Residue swaps in a minibinder against a glutathione S-transferase domain protein

The target is a glutathione S-transferase domain protein from Actinomycetota.

Target sequence, possibly a single domain of the protein: MTIYHIASRTDWTDALTTGAYHVSTRGRTVEQEGFIHASTAPQVAGVANAYYADAEDLVLLVIDPERLTAPLRYDAVPGADEPFPHIYGPLNADAVTGTAELRRDADGRYVFEG

Starting binder sequence: MKEKLKELEDAFVENKQAFQERRRLAIQLAEEKGEEAVEEVEKIRRKLFEEMWKLFREERKKLKEEEEEEEEEER

Co-folded model of the target and the binder:
């Protein structure tokens, strides 16, 4: 099942040069959080609007979980209907099969159809 | 053999979860000693994370190689 991660373009560009991506959420690293936060397709818009509403220059990383070198777990999150994918370690860049744009609707809210 | 890889992954995840739970206590204790102590604790924790990750990758690579060898022998 494809999973997604919301990244800044700068952080993603840096990861392409080093081969590994270390950002969990805005301003927090995998070393600080213990894992990188990811989303299933239905979860992307909610996360974008909850934590990235004021952000600019974002890119959505499209991840093939079969390519991950770090363990993937689906963890229950308080207040969420479905578990969230968490990547327990750095995200190897070659697990990212592509990128997508996060678009805003007329009200300025992020939308994503998968 | 796939069971061993799952056991390694489960152990690593459990260690990471425990590592995160202990962060709060470690920072609380360091705060009693000042900002320099807090910074030193975070530096040590980053180094430990890097070492845990290196050991995990090394063991995972070894198990993957063993799995491939066993599959060839069974053919």

All structures and binding outcomes described here are computational predictions, and none has been measured.

The first candidate carries E3→R in the binder's first helix, and predicted affinity rises. The starting design cannot be placed reliably on the target, whereas this one can. R3 itself makes no consistent contact with the target, so the contacts do not explain why the charge reversal helps. This candidate becomes the running best.

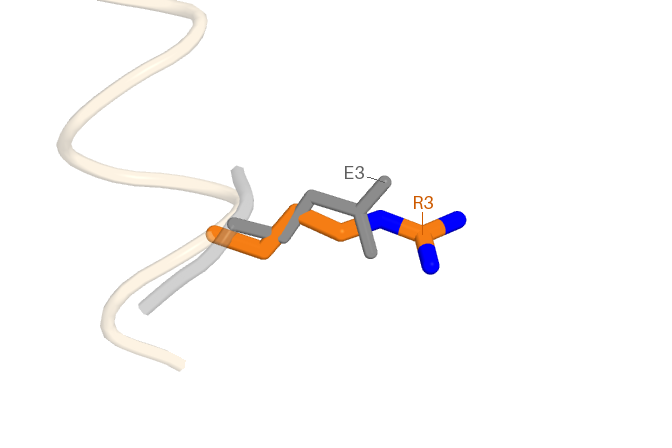
Binder swap E3→R, with the old side chain in gray and the new one in orange; target residues, blue in close-ups, are too distant to appear here. The close-ups each come from a single predicted structure, whose polar contacts are dashed; a bond that most other predictions lack is treated as absent in the text.

With R60→L in the second helix, predicted affinity falls sharply. Binder R60 rests against target T69 in the running best, and the leucine variant has no dependable binding mode. Leucine may lack the reach or polarity suited to this loop of the target. R60 is retained.

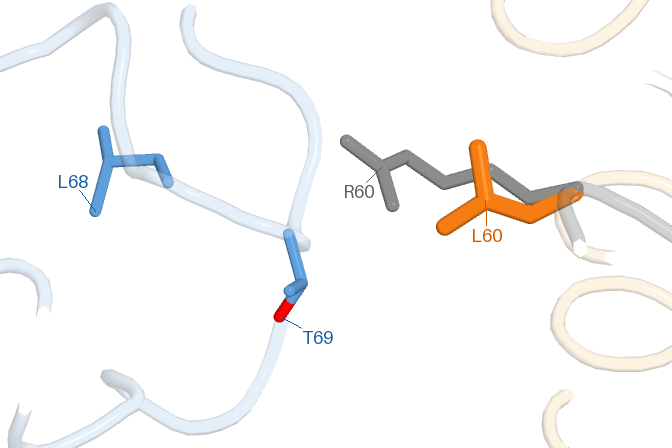
Binder swap R60→L, overlaid on the earlier pose beside target L68 and T69.

The F56→K candidate underperforms the running best in silico by a wide margin. The ring of binder F56 lies against target P71, a pairing that suits the nonpolar face of proline. Lysine puts a flexible, charged chain in its place, which probably explains why the binder no longer settles into a clear position. The swap is dropped.

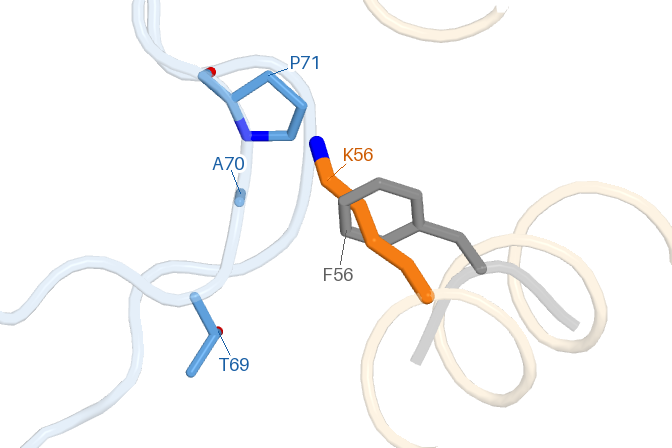
Binder swap F56→K, superimposed on the earlier pose with target T69, A70 and P71.

Swapping Q17→R in the first helix leaves predicted affinity about the same. Binder Q17 touches target Y88 and hydrogen bonds to it; arginine does both and adds a salt bridge to target D75. The ion pair may only repay the cost of ordering a long side chain and removing water from the charges. Q17 stays.

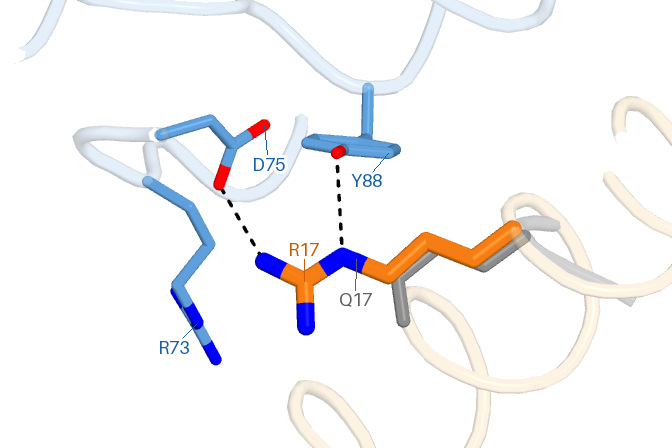
Binder swap Q17→R with target R73, D75 and Y88.

For Q20→M, the modelled interaction is essentially unchanged. Binder Q20 hydrogen bonds to the backbone of target Q32 and lies against E33. Methionine gives up that bond but touches both E33 and G34 of the target. Elsewhere, binder K16 gains a hydrogen bond to the target G34 backbone, while binder F49 loses contact with target P90. Gains and losses appear to cancel, and the swap is not kept.

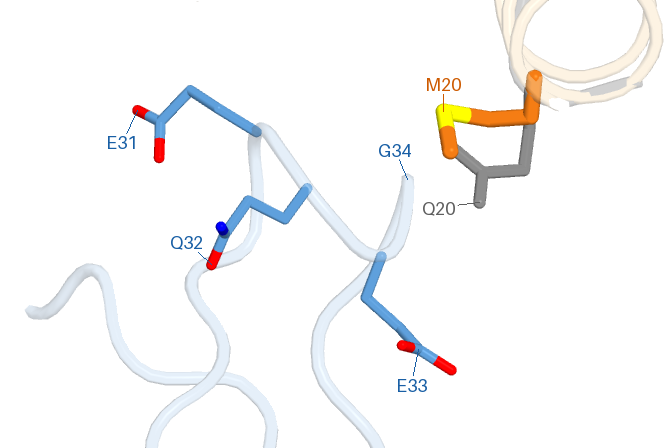
Binder swap Q20→M beside target E31, Q32, E33 and G34.

The next candidate, W53→Q, makes the modelled interaction much weaker. Binder W53 spans two target loops, covering T69 and A70 on one and G89 and P90 on the other. With glutamine, no reliable complex emerges. A smaller, polar side chain probably cannot replace the broad surface of the indole ring, and W53 remains.

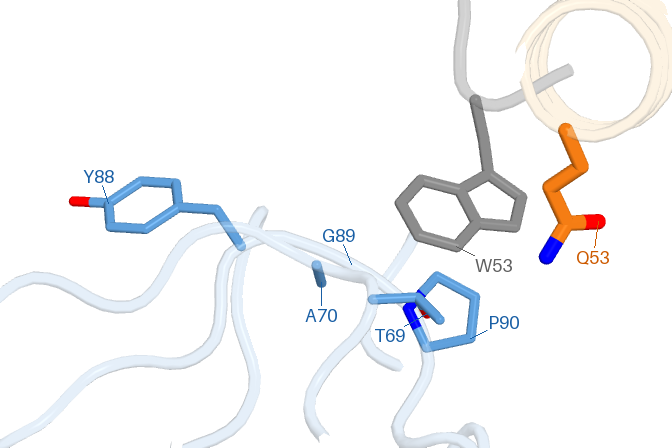
Binder swap W53→Q, overlaid on the earlier pose with target T69, A70, Y88, G89 and P90.

Predicted affinity falls steeply for the double swap E9→I/F56→M. Binder E9 and F56 meet target P71 from different helices, and with both replaced the binder's placement becomes uncertain. Disturbed packing around the proline is a plausible cause, but the loss cannot be assigned to either swap alone. Both are discarded.

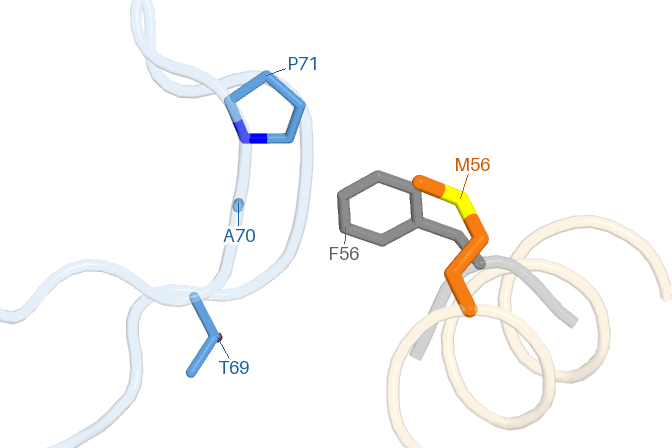
The F56→M swap of this pair, laid onto the earlier pose near target T69, A70 and P71.

With K16→V in the first helix, predicted affinity rises sharply. Binder K16 touches only target Y88, whereas valine sits against both Y88 and G34. Binder Q20 and F49 also gain contact with target G34, and binder R46 with target Q32, although F49 leaves target P90. Glycine has no side chain to cover its backbone, and a compact nonpolar neighbor may let both helices fit more closely around it. This candidate becomes the running best.

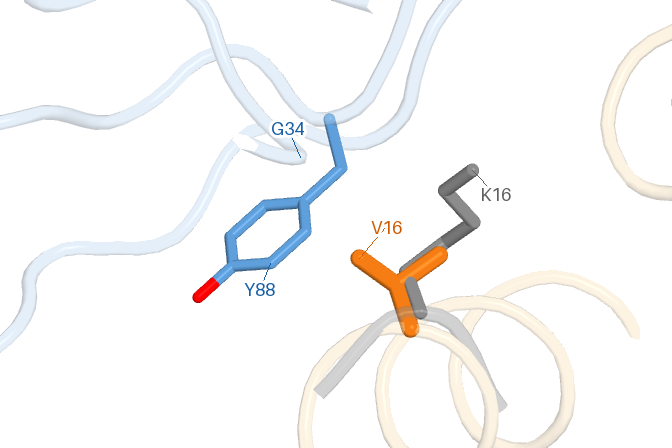
Binder swap K16→V with target G34 and Y88.

Tested alongside V16, Q20→M performs about as well in silico as the running best. Binder Q20 now hydrogen bonds to the backbones of target Q32 and E33 and touches E33 and G34. Methionine loses the bonds but extends its packing to target Q32, while binder R46 parts from target Q32 and binder E50 from target E31. The added packing may offset these losses. Q20 is retained.

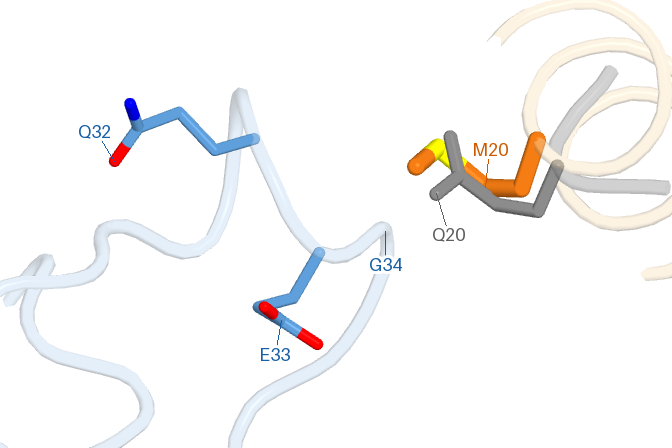
Binder swap Q20→M next to target Q32, E33 and G34.

Predicted affinity holds steady with I27→L. Neither residue at this first-helix position engages the target consistently, and the swap preserves size and hydrophobicity. Binder E50 loses its contact with target E31 at no evident cost, suggesting that this meeting of two acidic residues contributes little. The running best is unchanged.

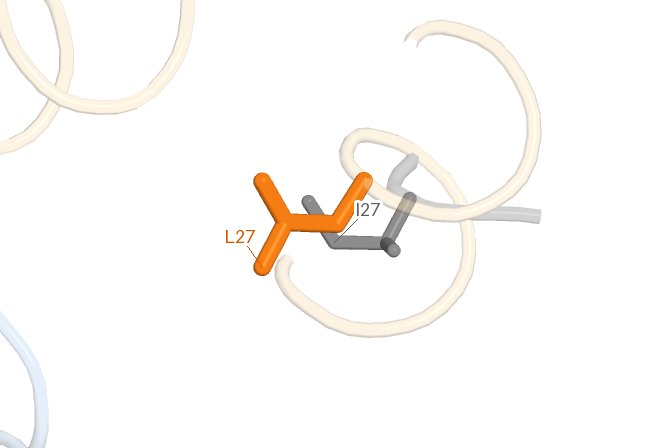
Binder swap I27→L, with no target residue near enough to show.

The modelled interaction gets weaker with F49→I in the second helix. Binder F49 covers target V30, E31 and G34, along a short helix and the loop just after it, while isoleucine reaches only E31. The shorter, branched side chain apparently cannot span the patch as a flat ring does. F49 stays.

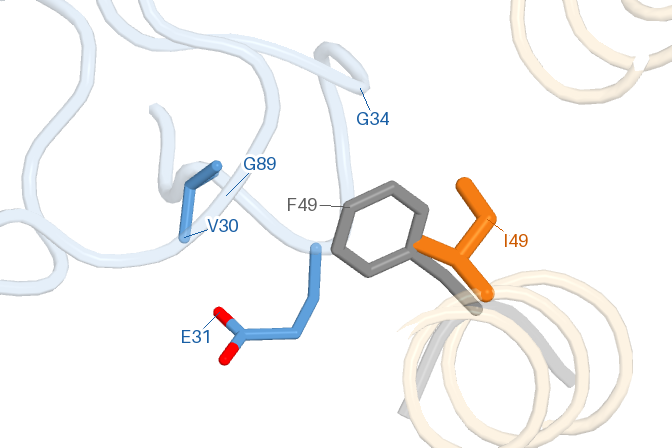
Binder swap F49→I with target V30, E31, G34 and G89.

The R23→K/R46→V candidate outperforms the running best in silico. Binder R23 sits near target R28, bringing positive charges together; K23 instead forms a salt bridge with target E33 and a hydrogen bond to the target Q32 backbone. On the second helix, binder R46 touches target E31 and Q32, and valine keeps only the E31 contact. Better charge pairing at position 23 is a reasonable interpretation, but neither swap is tested alone. Both are carried forward in the new running best.

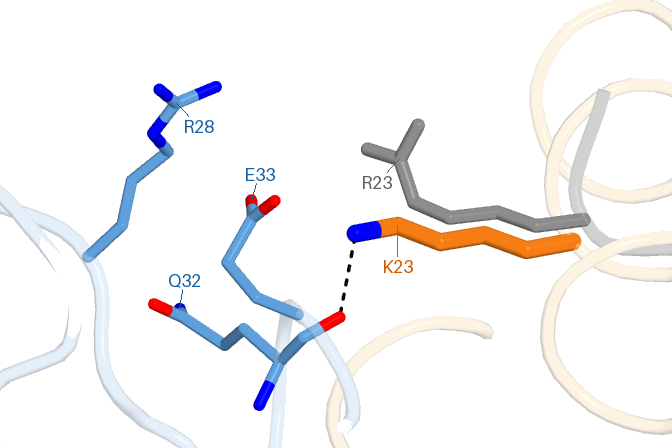
The R23→K swap of this pair, with target R28, Q32 and E33.

When Q20→M is applied to this design, predicted affinity falls. Methionine preserves the packing against target E33 and G34 but loses the hydrogen bonds to the target Q32 and E33 backbones. Unlike in the earlier backgrounds, no new contact appears in exchange, which may be why the same swap now carries a cost. Q20 remains.

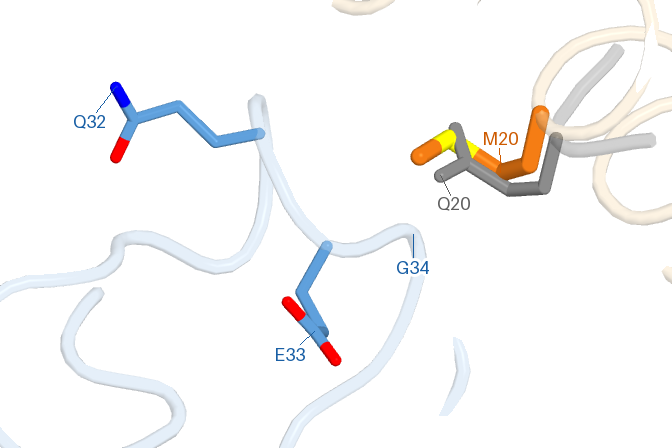
Binder swap Q20→M, shown with target Q32, E33 and G34.

With E32→K on the binder's first helix, the modelled interaction gets far weaker. Neither the glutamate nor the lysine has a persistent partner on the target, so the contacts leave this large effect unexplained. The swap is rejected.

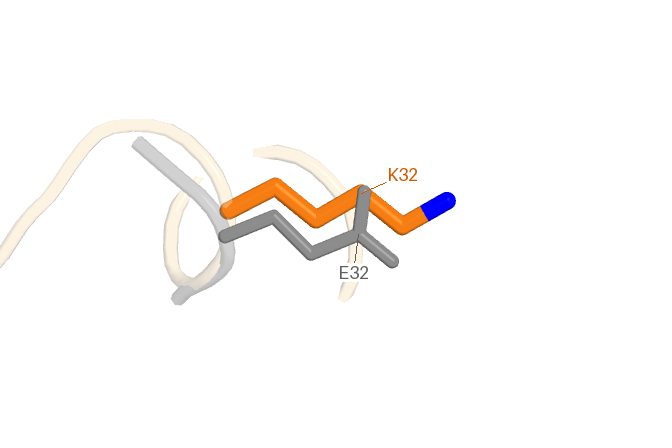
Binder swap E32→K, with no target residue within drawing range.

The L48→T candidate underperforms in silico. Binder position 48 makes no stable contact with the target before or after, but the interface shifts. Binder Q20 loses its hydrogen bonds to the target Q32 and E33 backbones, and binder K23 loses its own to Q32. Binder R45 takes up a bond to that Q32 backbone but comes near the like-charged target R28. Leucine may support the arrangement of the helices better than the smaller, polar threonine, which also favors helices less. L48 is kept.

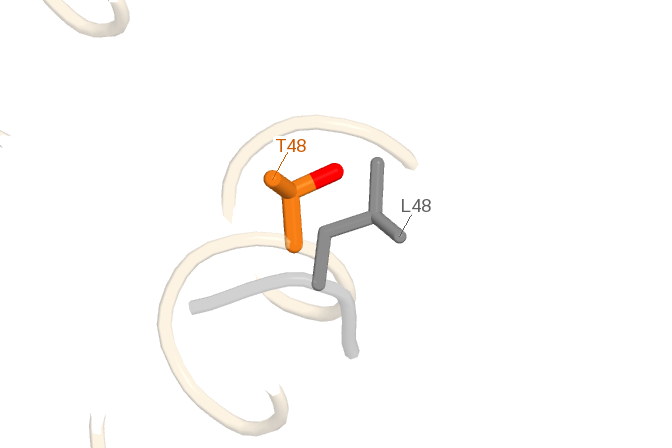
Binder swap L48→T, with no target residue close enough to appear.

Repeating Q17→R on the current running best gives no appreciable change in predicted affinity. Arginine again forms a salt bridge with target D75 and keeps the hydrogen bond to target Y88, though it no longer packs against that tyrosine. The added ion pair brings no net predicted benefit in either background, and Q17 stays.

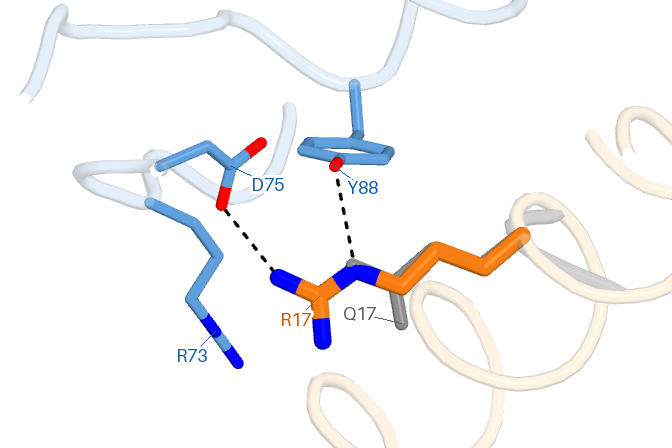
Binder swap Q17→R beside target R73, D75 and Y88.

The modelled interaction is about as strong after E58→K as before. This second-helix position has no lasting contact with the target in either form, which is consistent with its tolerating a charge reversal. The swap is not adopted.

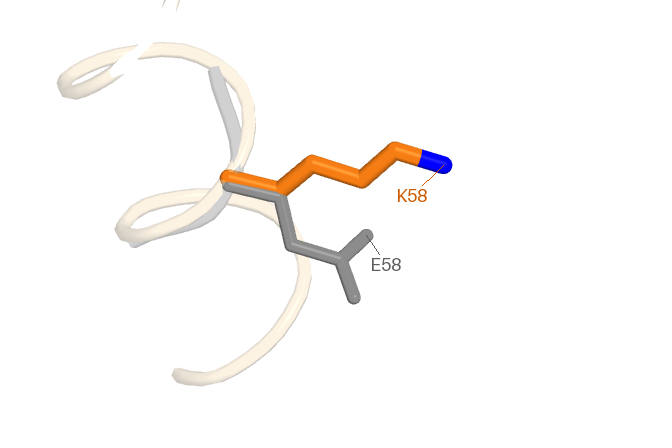
Binder swap E58→K, with the target too far away to be drawn.

For K47→R, predicted affinity stays roughly level. The swap conserves the positive charge, and neither side chain engages the target in a sustained way. The binder keeps K47.

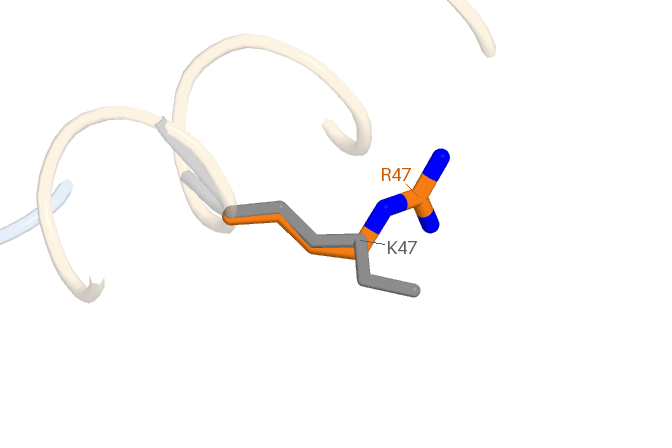
Binder swap K47→R, with no nearby target residue to display.

The F49→Y candidate roughly matches the running best in silico. Tyrosine retains the ring's contacts with target V30, E31 and G34 and adds hydrogen bonds to the backbones of target G34 and G89. Those bonds may only compensate for taking the hydroxyl out of water. Together with the isoleucine result, this suggests that aromatic coverage is what matters here. F49 is retained.

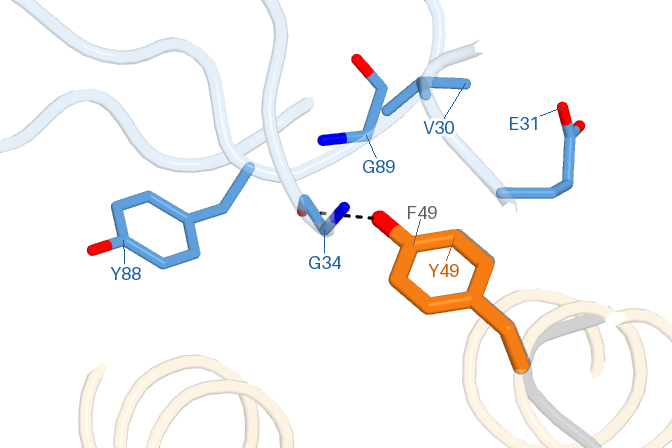
Binder swap F49→Y with target V30, E31, G34, Y88 and G89.

The best design overall carries E3→R/K16→V/R23→K/R46→V. Its predicted affinity is far higher than that of the starting design, and its interface is modelled with confidence.

Final binder sequence: MKRKLKELEDAFVENVQAFQERKRLAIQLAEEKGEEAVEEVEKIRVKLFEEMWKLFREERKKLKEEEEEEEEEER

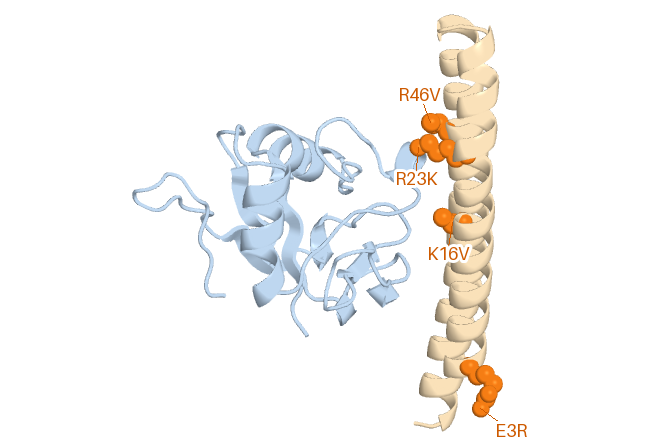
The whole final complex, with the target in pale blue, the binder in pale orange and the side chains that differ from the start as orange spheres.

For this target, the predictions favor a binder that lays aromatic side chains over the proline- and glycine-containing loops and the adjoining short helix. On the second helix, binder W53 covers target A70, G89 and P90, and binder F56 meets target P71. Either phenylalanine or tyrosine at binder position 49 spans target V30, E31 and G34. On the first helix, binder F12 and V13 lie against target P71 and Y88, though neither is varied. A compact nonpolar residue suits binder position 16, against target G34 and Y88, where valine gives the largest predicted gain.

Around this core, the predictions favor polar side chains: binder Q20 for the backbone of target Q32 and E33, glutamine or arginine at binder position 17 for target Y88, and binder R60 against target T69. Binder K23, paired with target E33, is favored in combination with binder V46. Binder D10 also forms a salt bridge with target R73, but its contribution is untested.

The changes to avoid, by these predictions, are replacing the second helix's interface rings with charged, polar or smaller aliphatic residues, and putting leucine at binder position 60 or, in the final setting, methionine at position 20. Extra salt bridges or hydrogen bonds do not necessarily raise predicted affinity. Binder positions outside the interface also call for care, since the models prefer arginine to glutamate at 3, glutamate to lysine at 32 and leucine to threonine at 48.